Researcher: The binder covers a surface of helices, loops and an exposed strand on a FAS1-like dehydratase domain-containing protein.

The target sequence is: MTVITEELNNHVGAELPPFEFEISRGDLKKYAVATGQRLERYLNGDEAPLLYLFAAMMPVLPLDRLLPDGRQPDSGLMPPLPLNRIMAGGSEYQIHRKVYVGDVLVCRQKLVEVFEKSGSEGPLLFLIFENRFETRDGEPVVTERLTRIAR

The starting design, a 74-residue minibinder, is: GSEQRTTITLDYTGPDGRRYRARLRAVTREDGTVRITGEARDLDGDDDDDSVVPLDPSDVAFIIYTFRYFLRLR

This is the structural model for those sequences.
């Protein structure tokens, strides 16, 4: 029995509205200290370390709106699923250029693939999301492919 | 193949008041792609509770940024 329905497949290609943001020196310096970066270009707020982009796109929420372990709630791109346990499957990054203070980027988030695999305790549903960070002119900066696994 | 590996770990108190350990592992492959995995462990959820939960790397980065910088660094 497959857990992938026509309704689920119809969600492939869904996108969130694009999000624009600017790389600020103050935020870069705070992030670098918080994450233990040691290189002067990060500590001085001149360049963004890779994962800064993914933290910067997160909404600012009060503690009582976060999940119990401190995670952000779901972004709304996850389709309704017949399986209740969602876990992270890791991420892959294509880095097209470095990101510097003053850069203005647009992030486009999309569900790009859904597929099923057989697991030892039943089917596993894989969802692949793509977060594209681009300049305003559409030139690629960083592409993230994020895997979620449902069971 | 020569891979570069990096691990970042943070212990923190979550909004629920429980203790967690967030960990982020990165591997840079020869073709320049970076594979990153994240996880959290509930440190108060003892008793063989294999409570390591895989997290998106962005969630780990957000947790480290939020709980180390804005609430308490150290």
């Amino acid at each position: 029995m497959t857990v992938i329905t026509e309704e689920l497949n119809n969600h492939v290609g869904a996108e969130l509205p694009p999000f624009e943001f600017e790389i600020s020196r103050g935020d870069l310096k705070k992030y670098a200290v918080a994450t233990g970066q040691r290189l002067e270009r990060y500590l001085n707020g001149d360049e963004a370390p890779l994962l800064y982009l993914f933290a910067a796109m997160m909404p600012v929420l009060p503690l009582d709106r976060l999940l119990p372990d401190g995670r952000q709630p779901d972004s709304g791109l996850m389709p309704p699923l017949p399986l209740n346990r969602i876990m992270a499957g890791g991420s892959e990054y294509q880095i097209h250029r470095k990101v510097y203070v003053g850069d203005v980027l647009v992030c486009r988030q999309k569900l790009v693939e859904v597929f099923e695999k057989s697991g030892s305790e039943g089917p596993l549903l894989f969802l692949i999301f793509e977060n594209r960070f681009e300049t305003r002119d559409g030139e690629p900066v960083v592409t993230e492919r994020l895997t979620r696994i449902a069971r | 193949g020569s891979e570069q590996r990096t691990t970042i770990t943070l212990d923190y108190t979550g909004p629920d008041g429980r203790r967690y350990r967030a960990r982020l592992r990165a591997v840079t492959r020869e073709d320049g792609t970076v594979r990153i995995t994240g996880e959290a462990r509930d440190l108060d959820g003892d008793d063989d509770d294999d409570s390591v939960v895989p997290l998106d790397p962005s969630d780990v980065a957000f947790i480290i940024y939020t709980f180390r910088y804005f609430l308490r660094l150290r």

How do they fit together?

Modeller: The binder's third strand pairs with the target strand at S91 and Y93, while its helix lies across target helices and a loop. All structures and binding effects here are computed estimates, which experiments would have to confirm.

Researcher: Binder Y12 rests against target D69 and hydrogen-bonds to its backbone, while I64, in the binder's helix, touches target T35. True or false: Y12Q/I64W strengthens binding.

Modeller: False; predicted binding gets weaker. The candidate has no reliable pose, so contacts cannot show which mutation is responsible.

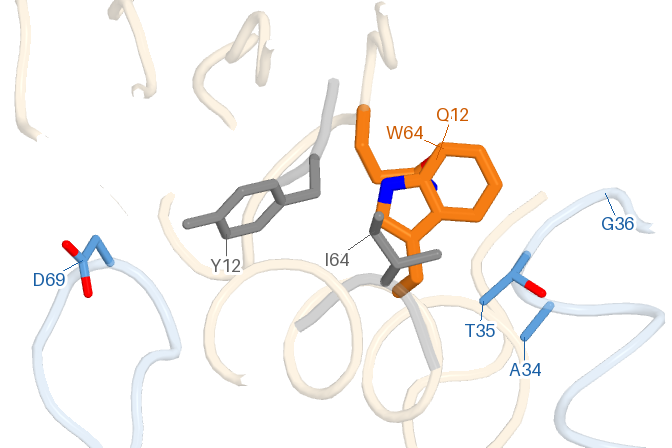
Y12Q/I64W near target A34, T35, G36 and D69, with old side chains gray, new ones orange and target residues blue. The close-ups each come from a single predicted structure, whose polar contacts are dashed; a bond that most other predictions lack is treated as absent in the text.

Researcher: I36, in the binder's third strand, touches target L51 and Y93 and shares a backbone hydrogen bond with target S91. Binder L73 has no steady partner. Briefly: I36P/L73A and binding?

Modeller: No real effect is predicted. A73 stays free, and P36 keeps the packing but loses the hydrogen bond, as proline has no backbone NH. Binder R35 replaces R29 in a salt bridge to target E92.

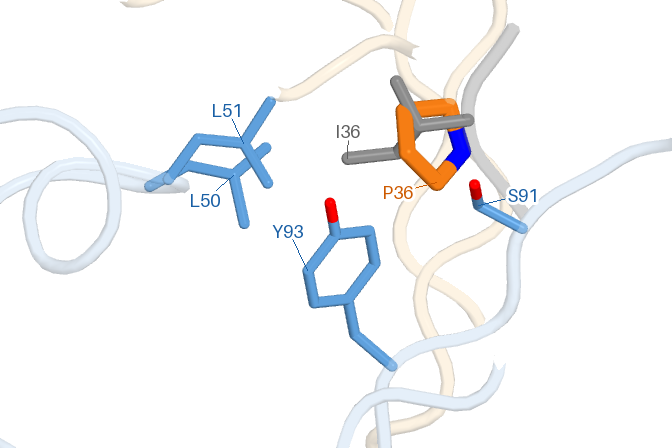
I36P beside target L50, L51, S91 and Y93.

Researcher: Y20, in the binder's second strand, lies against target D69, and its helix residue Y69 against target K30. Will Y20I/Y69E let the binder engage more strongly?

Modeller: No, less strongly in the prediction, with no dependable pose. Losing aromatic packing may outweigh any attraction between glutamate and target K30.

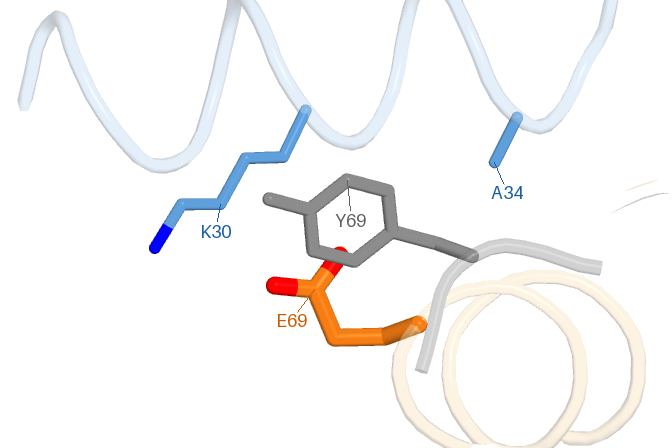
Y69E, laid onto the earlier design's pose, with target K30 and A34.

Researcher: Along that strand, binder Y20 meets target D69 and binder L24 meets target L51. True or false: Y20R/L24V strengthens binding.

Modeller: False; computed binding is essentially unchanged. Both contacts persist, and R20 hydrogen-bonds to the backbone of target P68. Binder V34 stops packing against target Y93, perhaps cancelling that gain.

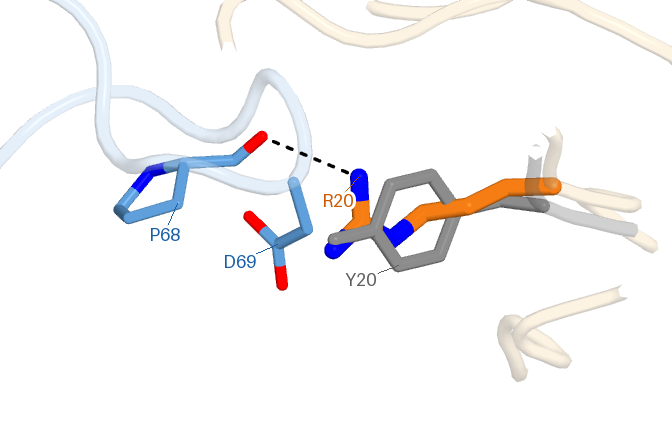
Y20R with target P68 and D69.

Researcher: G14, in the binder's first strand, just grazes target P68. Briefly: G14Y and binding?

Modeller: It is predicted to impair it, and the binder's placement becomes uncertain. A ring may not fit so near the target loop, or the binder's backbone may need glycine's flexibility.

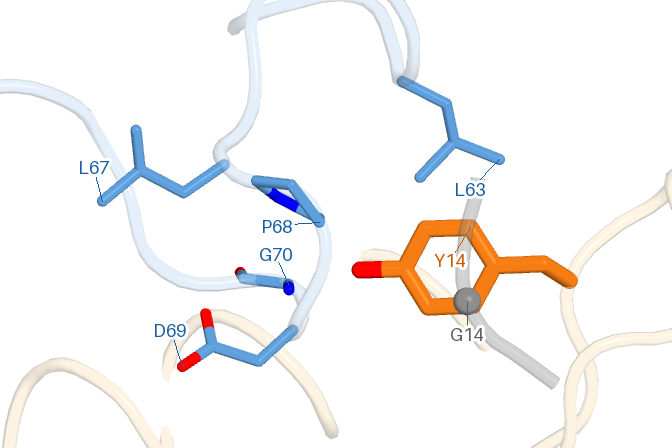
G14Y near target L63, L67, P68, D69 and G70.

Researcher: Binder Y69 leans on target K30. Will Y69I make the binder engage more strongly?

Modeller: No, about as strongly, as modelled. Isoleucine touches target K30 and A34, so it seems an adequate substitute for the ring. The starting design remains the current lead.

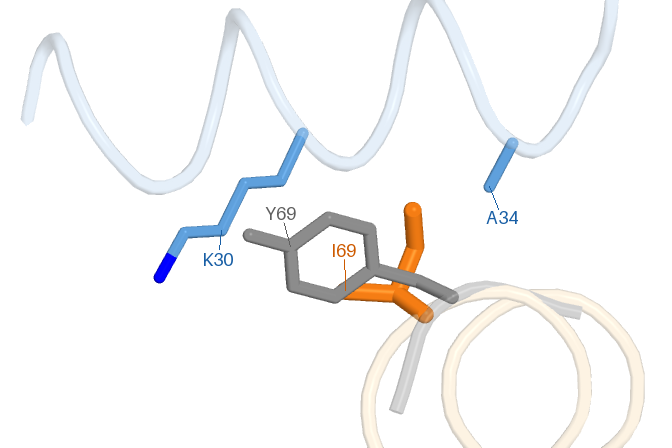
Y69I with target K30 and A34.

Researcher: Binder I36 sits against target L51 and Y93, its backbone bonded to target S91. True or false: I36A strengthens binding.

Modeller: True, predicted binding improves greatly, and this becomes the current lead. Alanine gives up target L51 but keeps the Y93 contact and the backbone bond. Binder I8 now reaches target T35, and binder R35 target S91. A smaller side chain may let the binder settle closer, while preserving the strand pairing that proline interrupts.

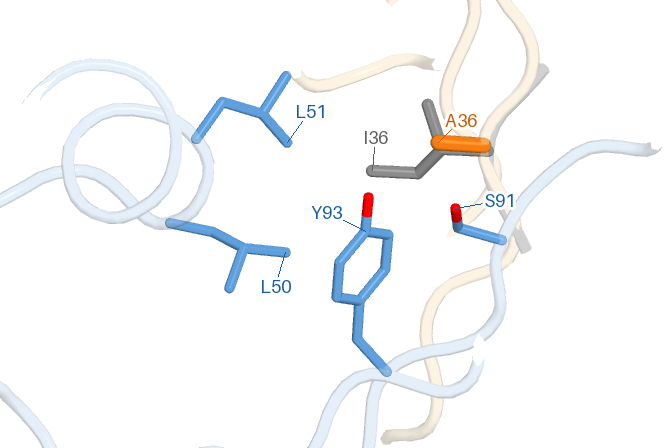
I36A beside target L50, L51, S91 and Y93.

Researcher: On the same binder strand, T33 brushes target E92, Y93 and Q94. Binder V34 touches target L50 and Y93 and pairs with the Y93 backbone. Briefly: T33P/V34E and binding?

Modeller: The prediction is that they impair it. The pose shifts, P33 skims target I95, and E34 contacts target L50 and bonds to its backbone, but the pairing with Y93 is gone. Charge probably suits this nonpolar patch poorly, though proline could also distort the strand.

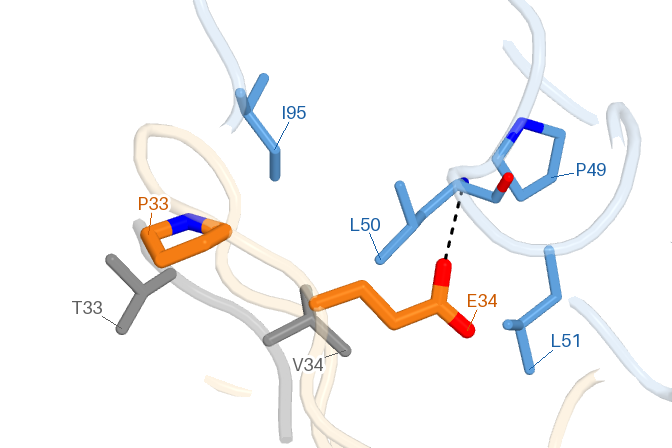
T33P/V34E with target P49, L50, L51 and I95, the old binder laid onto the new pose.

Researcher: Binder Y12 hydrogen-bonds to the backbone of target D69, and D59, in the binder's helix, rests on target R71. Will Y12A/D59H let the binder engage more strongly?

Modeller: No, far less strongly by prediction, and no trustworthy pose emerges. Alanine cannot make tyrosine's hydrogen bond, and histidine removes a negative charge beside arginine; either could matter.

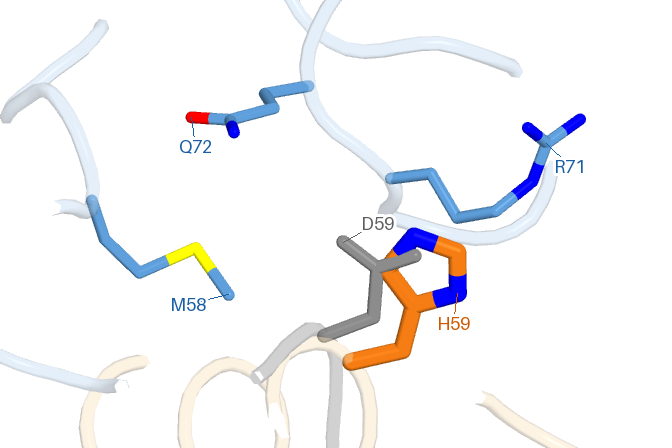
D59H with target M58, R71 and Q72.

Researcher: Y65, in the binder's helix, hydrogen-bonds to target D27 and touches target K30, Y31 and A55. Binder L71, just past the helix, has no steady contact in the current lead. True or false: Y65F/L71Y strengthens binding.

Modeller: True, modelled binding improves, and both mutations join the current lead. F65 keeps those neighbours, now simply touching target D27, and Y71 reaches target L63. The hydroxyl at 65 appears dispensable and the new ring may cover more nonpolar surface, but neither mutation can take sole credit.

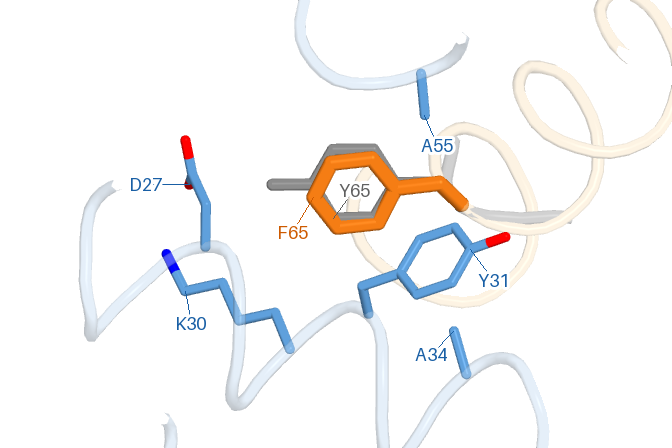
Y65F among target D27, K30, Y31, A34 and A55.

Researcher: Binder Y12 still bonds to the backbone of target D69. Briefly: Y12S and binding?

Modeller: It impairs predicted binding severely. Serine makes no lasting contact, and binder F62, I63 and F65 lose target Q72, G70 and A55, respectively. Tyrosine's reach probably anchors the target loop and helps seat the binder's helix, consistent with the losses in candidates carrying glutamine or alanine here.

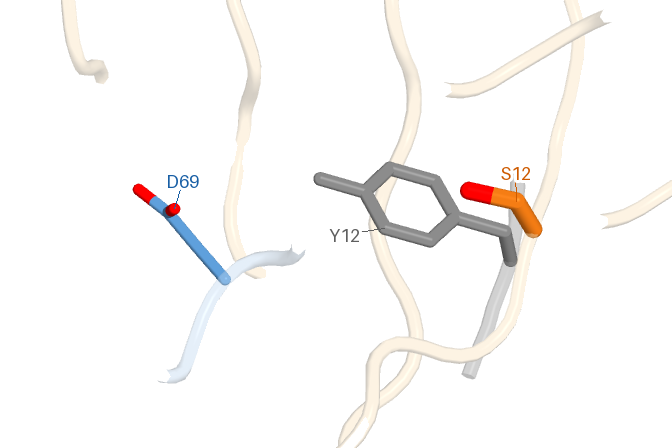
Y12S with target D69.

Researcher: I8, in the binder's first strand, touches target T35, and binder V34 meets target L50 and Y93. Will I8Q/V34I let the binder engage more strongly?

Modeller: No, it is expected to bind about as strongly. Q8 still touches target T35, and I34 keeps its contacts and backbone pairing while adding target I95. Valine may already supply enough nonpolar surface.

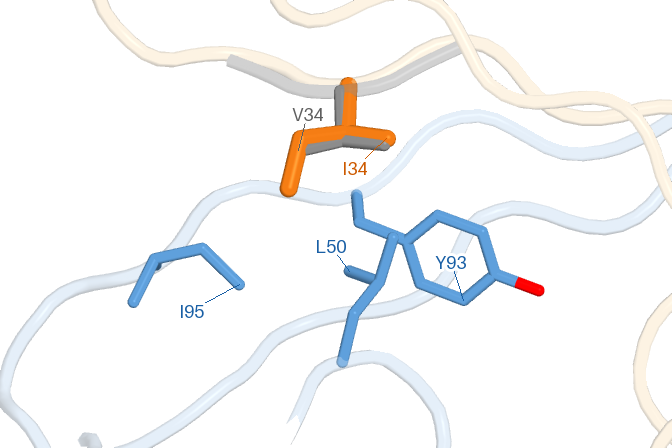
V34I with target L50, Y93 and I95.

Researcher: Binder Y12 has its bond to target D69, and S58, early in the binder's helix, sits against target F54. True or false: Y12R/S58L strengthens binding.

Modeller: False; predicted binding gets much weaker, with no well-defined pose. Losing tyrosine could be enough to explain that, so any crowding by leucine remains a guess.

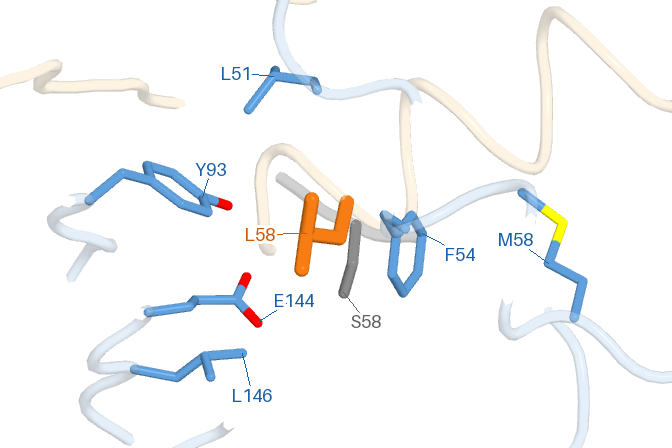
S58L among target L51, F54, M58, Y93, E144 and L146.

Researcher: A26, in the binder's second strand, hardly reaches target L50, while its helix residue F62 contacts target M58, L66 and Q72. Briefly: A26I/F62Y and binding?

Modeller: They improve computed binding, giving a new current lead. I26 packs against target L51. Y62 touches target A55, M58 and Q72, and hydrogen-bonds to target Q72 and the P59 backbone. Binder Y69 gains target V33 and A34, and binder F70 gains target V60, although binder R29 loses its salt bridge to target E92 and binder F65 leaves target A55. Fuller packing and a well-partnered hydroxyl may both help; their shares are unknown.

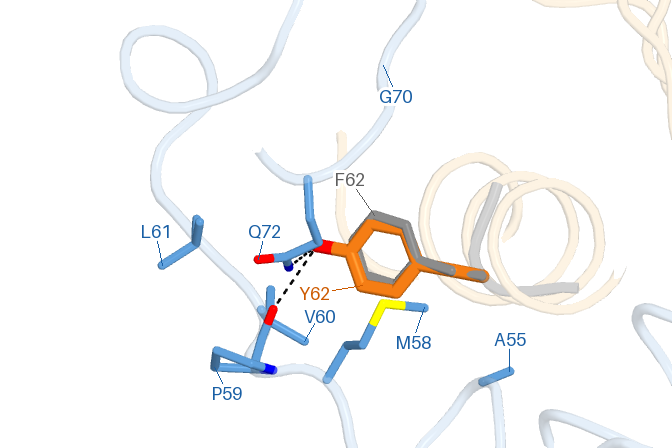
F62Y among target A55, M58, P59, V60, L61, G70 and Q72.

Researcher: D16, in a binder loop, touches target P68 and shares a backbone hydrogen bond with it. Binder S58 meets target F54. Will D16P/S58T let the binder engage more strongly?

Modeller: No, less strongly, as predicted. Both positions keep their packing partners, but the hydrogen bond disappears and binder P15 loses target G70. Proline's missing NH is a plausible cause, though threonine may contribute.

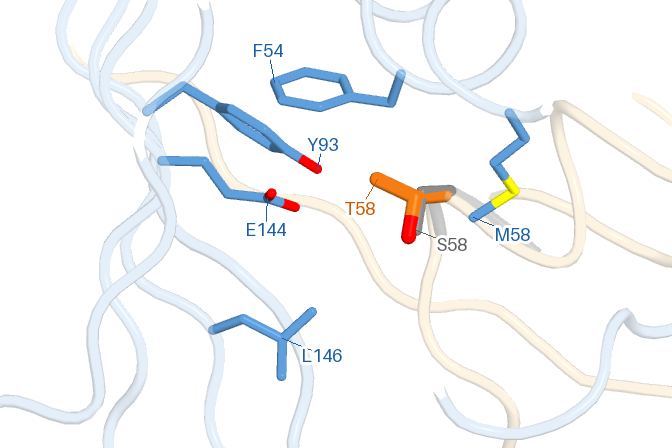
S58T with target F54, M58, Y93, E144 and L146.

Researcher: R35, in the binder's pairing strand, lies against target E92. True or false: R35H strengthens binding.

Modeller: False; predicted binding is essentially unchanged, so arginine stays. Histidine keeps the contact and hydrogen-bonds to target E92 and the S91 backbone, but these bonds may merely replace ones to water.

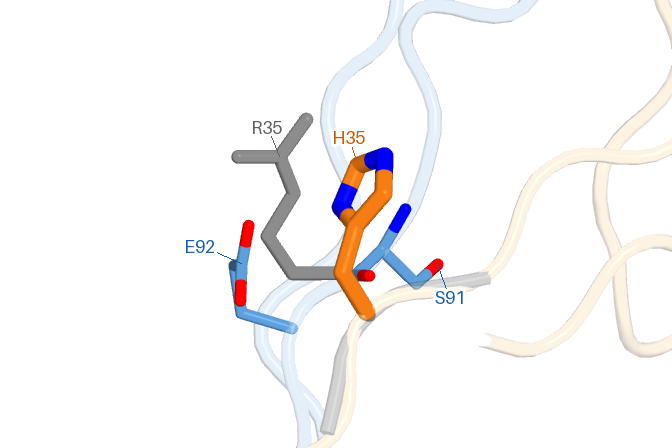
R35H with target S91 and E92.

Researcher: Which design comes out best overall?

Modeller: The one carrying A26I/I36A/F62Y/Y65F/L71Y, which has a confidently modelled interface and is predicted to bind far better than the start.

Its sequence is: GSEQRTTITLDYTGPDGRRYRARLRIVTREDGTVRATGEARDLDGDDDDDSVVPLDPSDVAYIIFTFRYFYRLR

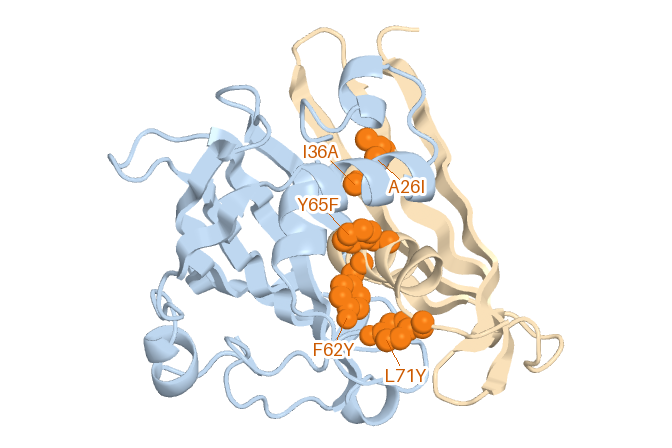
The final complex, with the target pale blue, the binder pale orange and side chains that differ from the start as orange spheres.

Researcher: What does this target want from a binder?

Modeller: Along the target strand, the predictions favor backbone pairing with S91 and Y93, using a small alanine at binder position 36 and a nonpolar valine or isoleucine at 34. At the target loop, they favor binder Y12 reaching the D69 backbone, and probably a backbone NH at binder position 16 for target P68.

Elsewhere they favor aromatic and nonpolar coverage: binder Y62 bonding to target P59 and Q72, binder F65 against target K30 and Y31, binder Y71 over target L63, and binder I26 on target L51, though the evidence for these comes from paired mutations.

They argue against replacing binder Y12 or putting a large ring at binder position 14 and, less certainly, against charge at 34 or proline at 16 or 33. Extra contacts alone, as with R35H, need not improve predicted binding.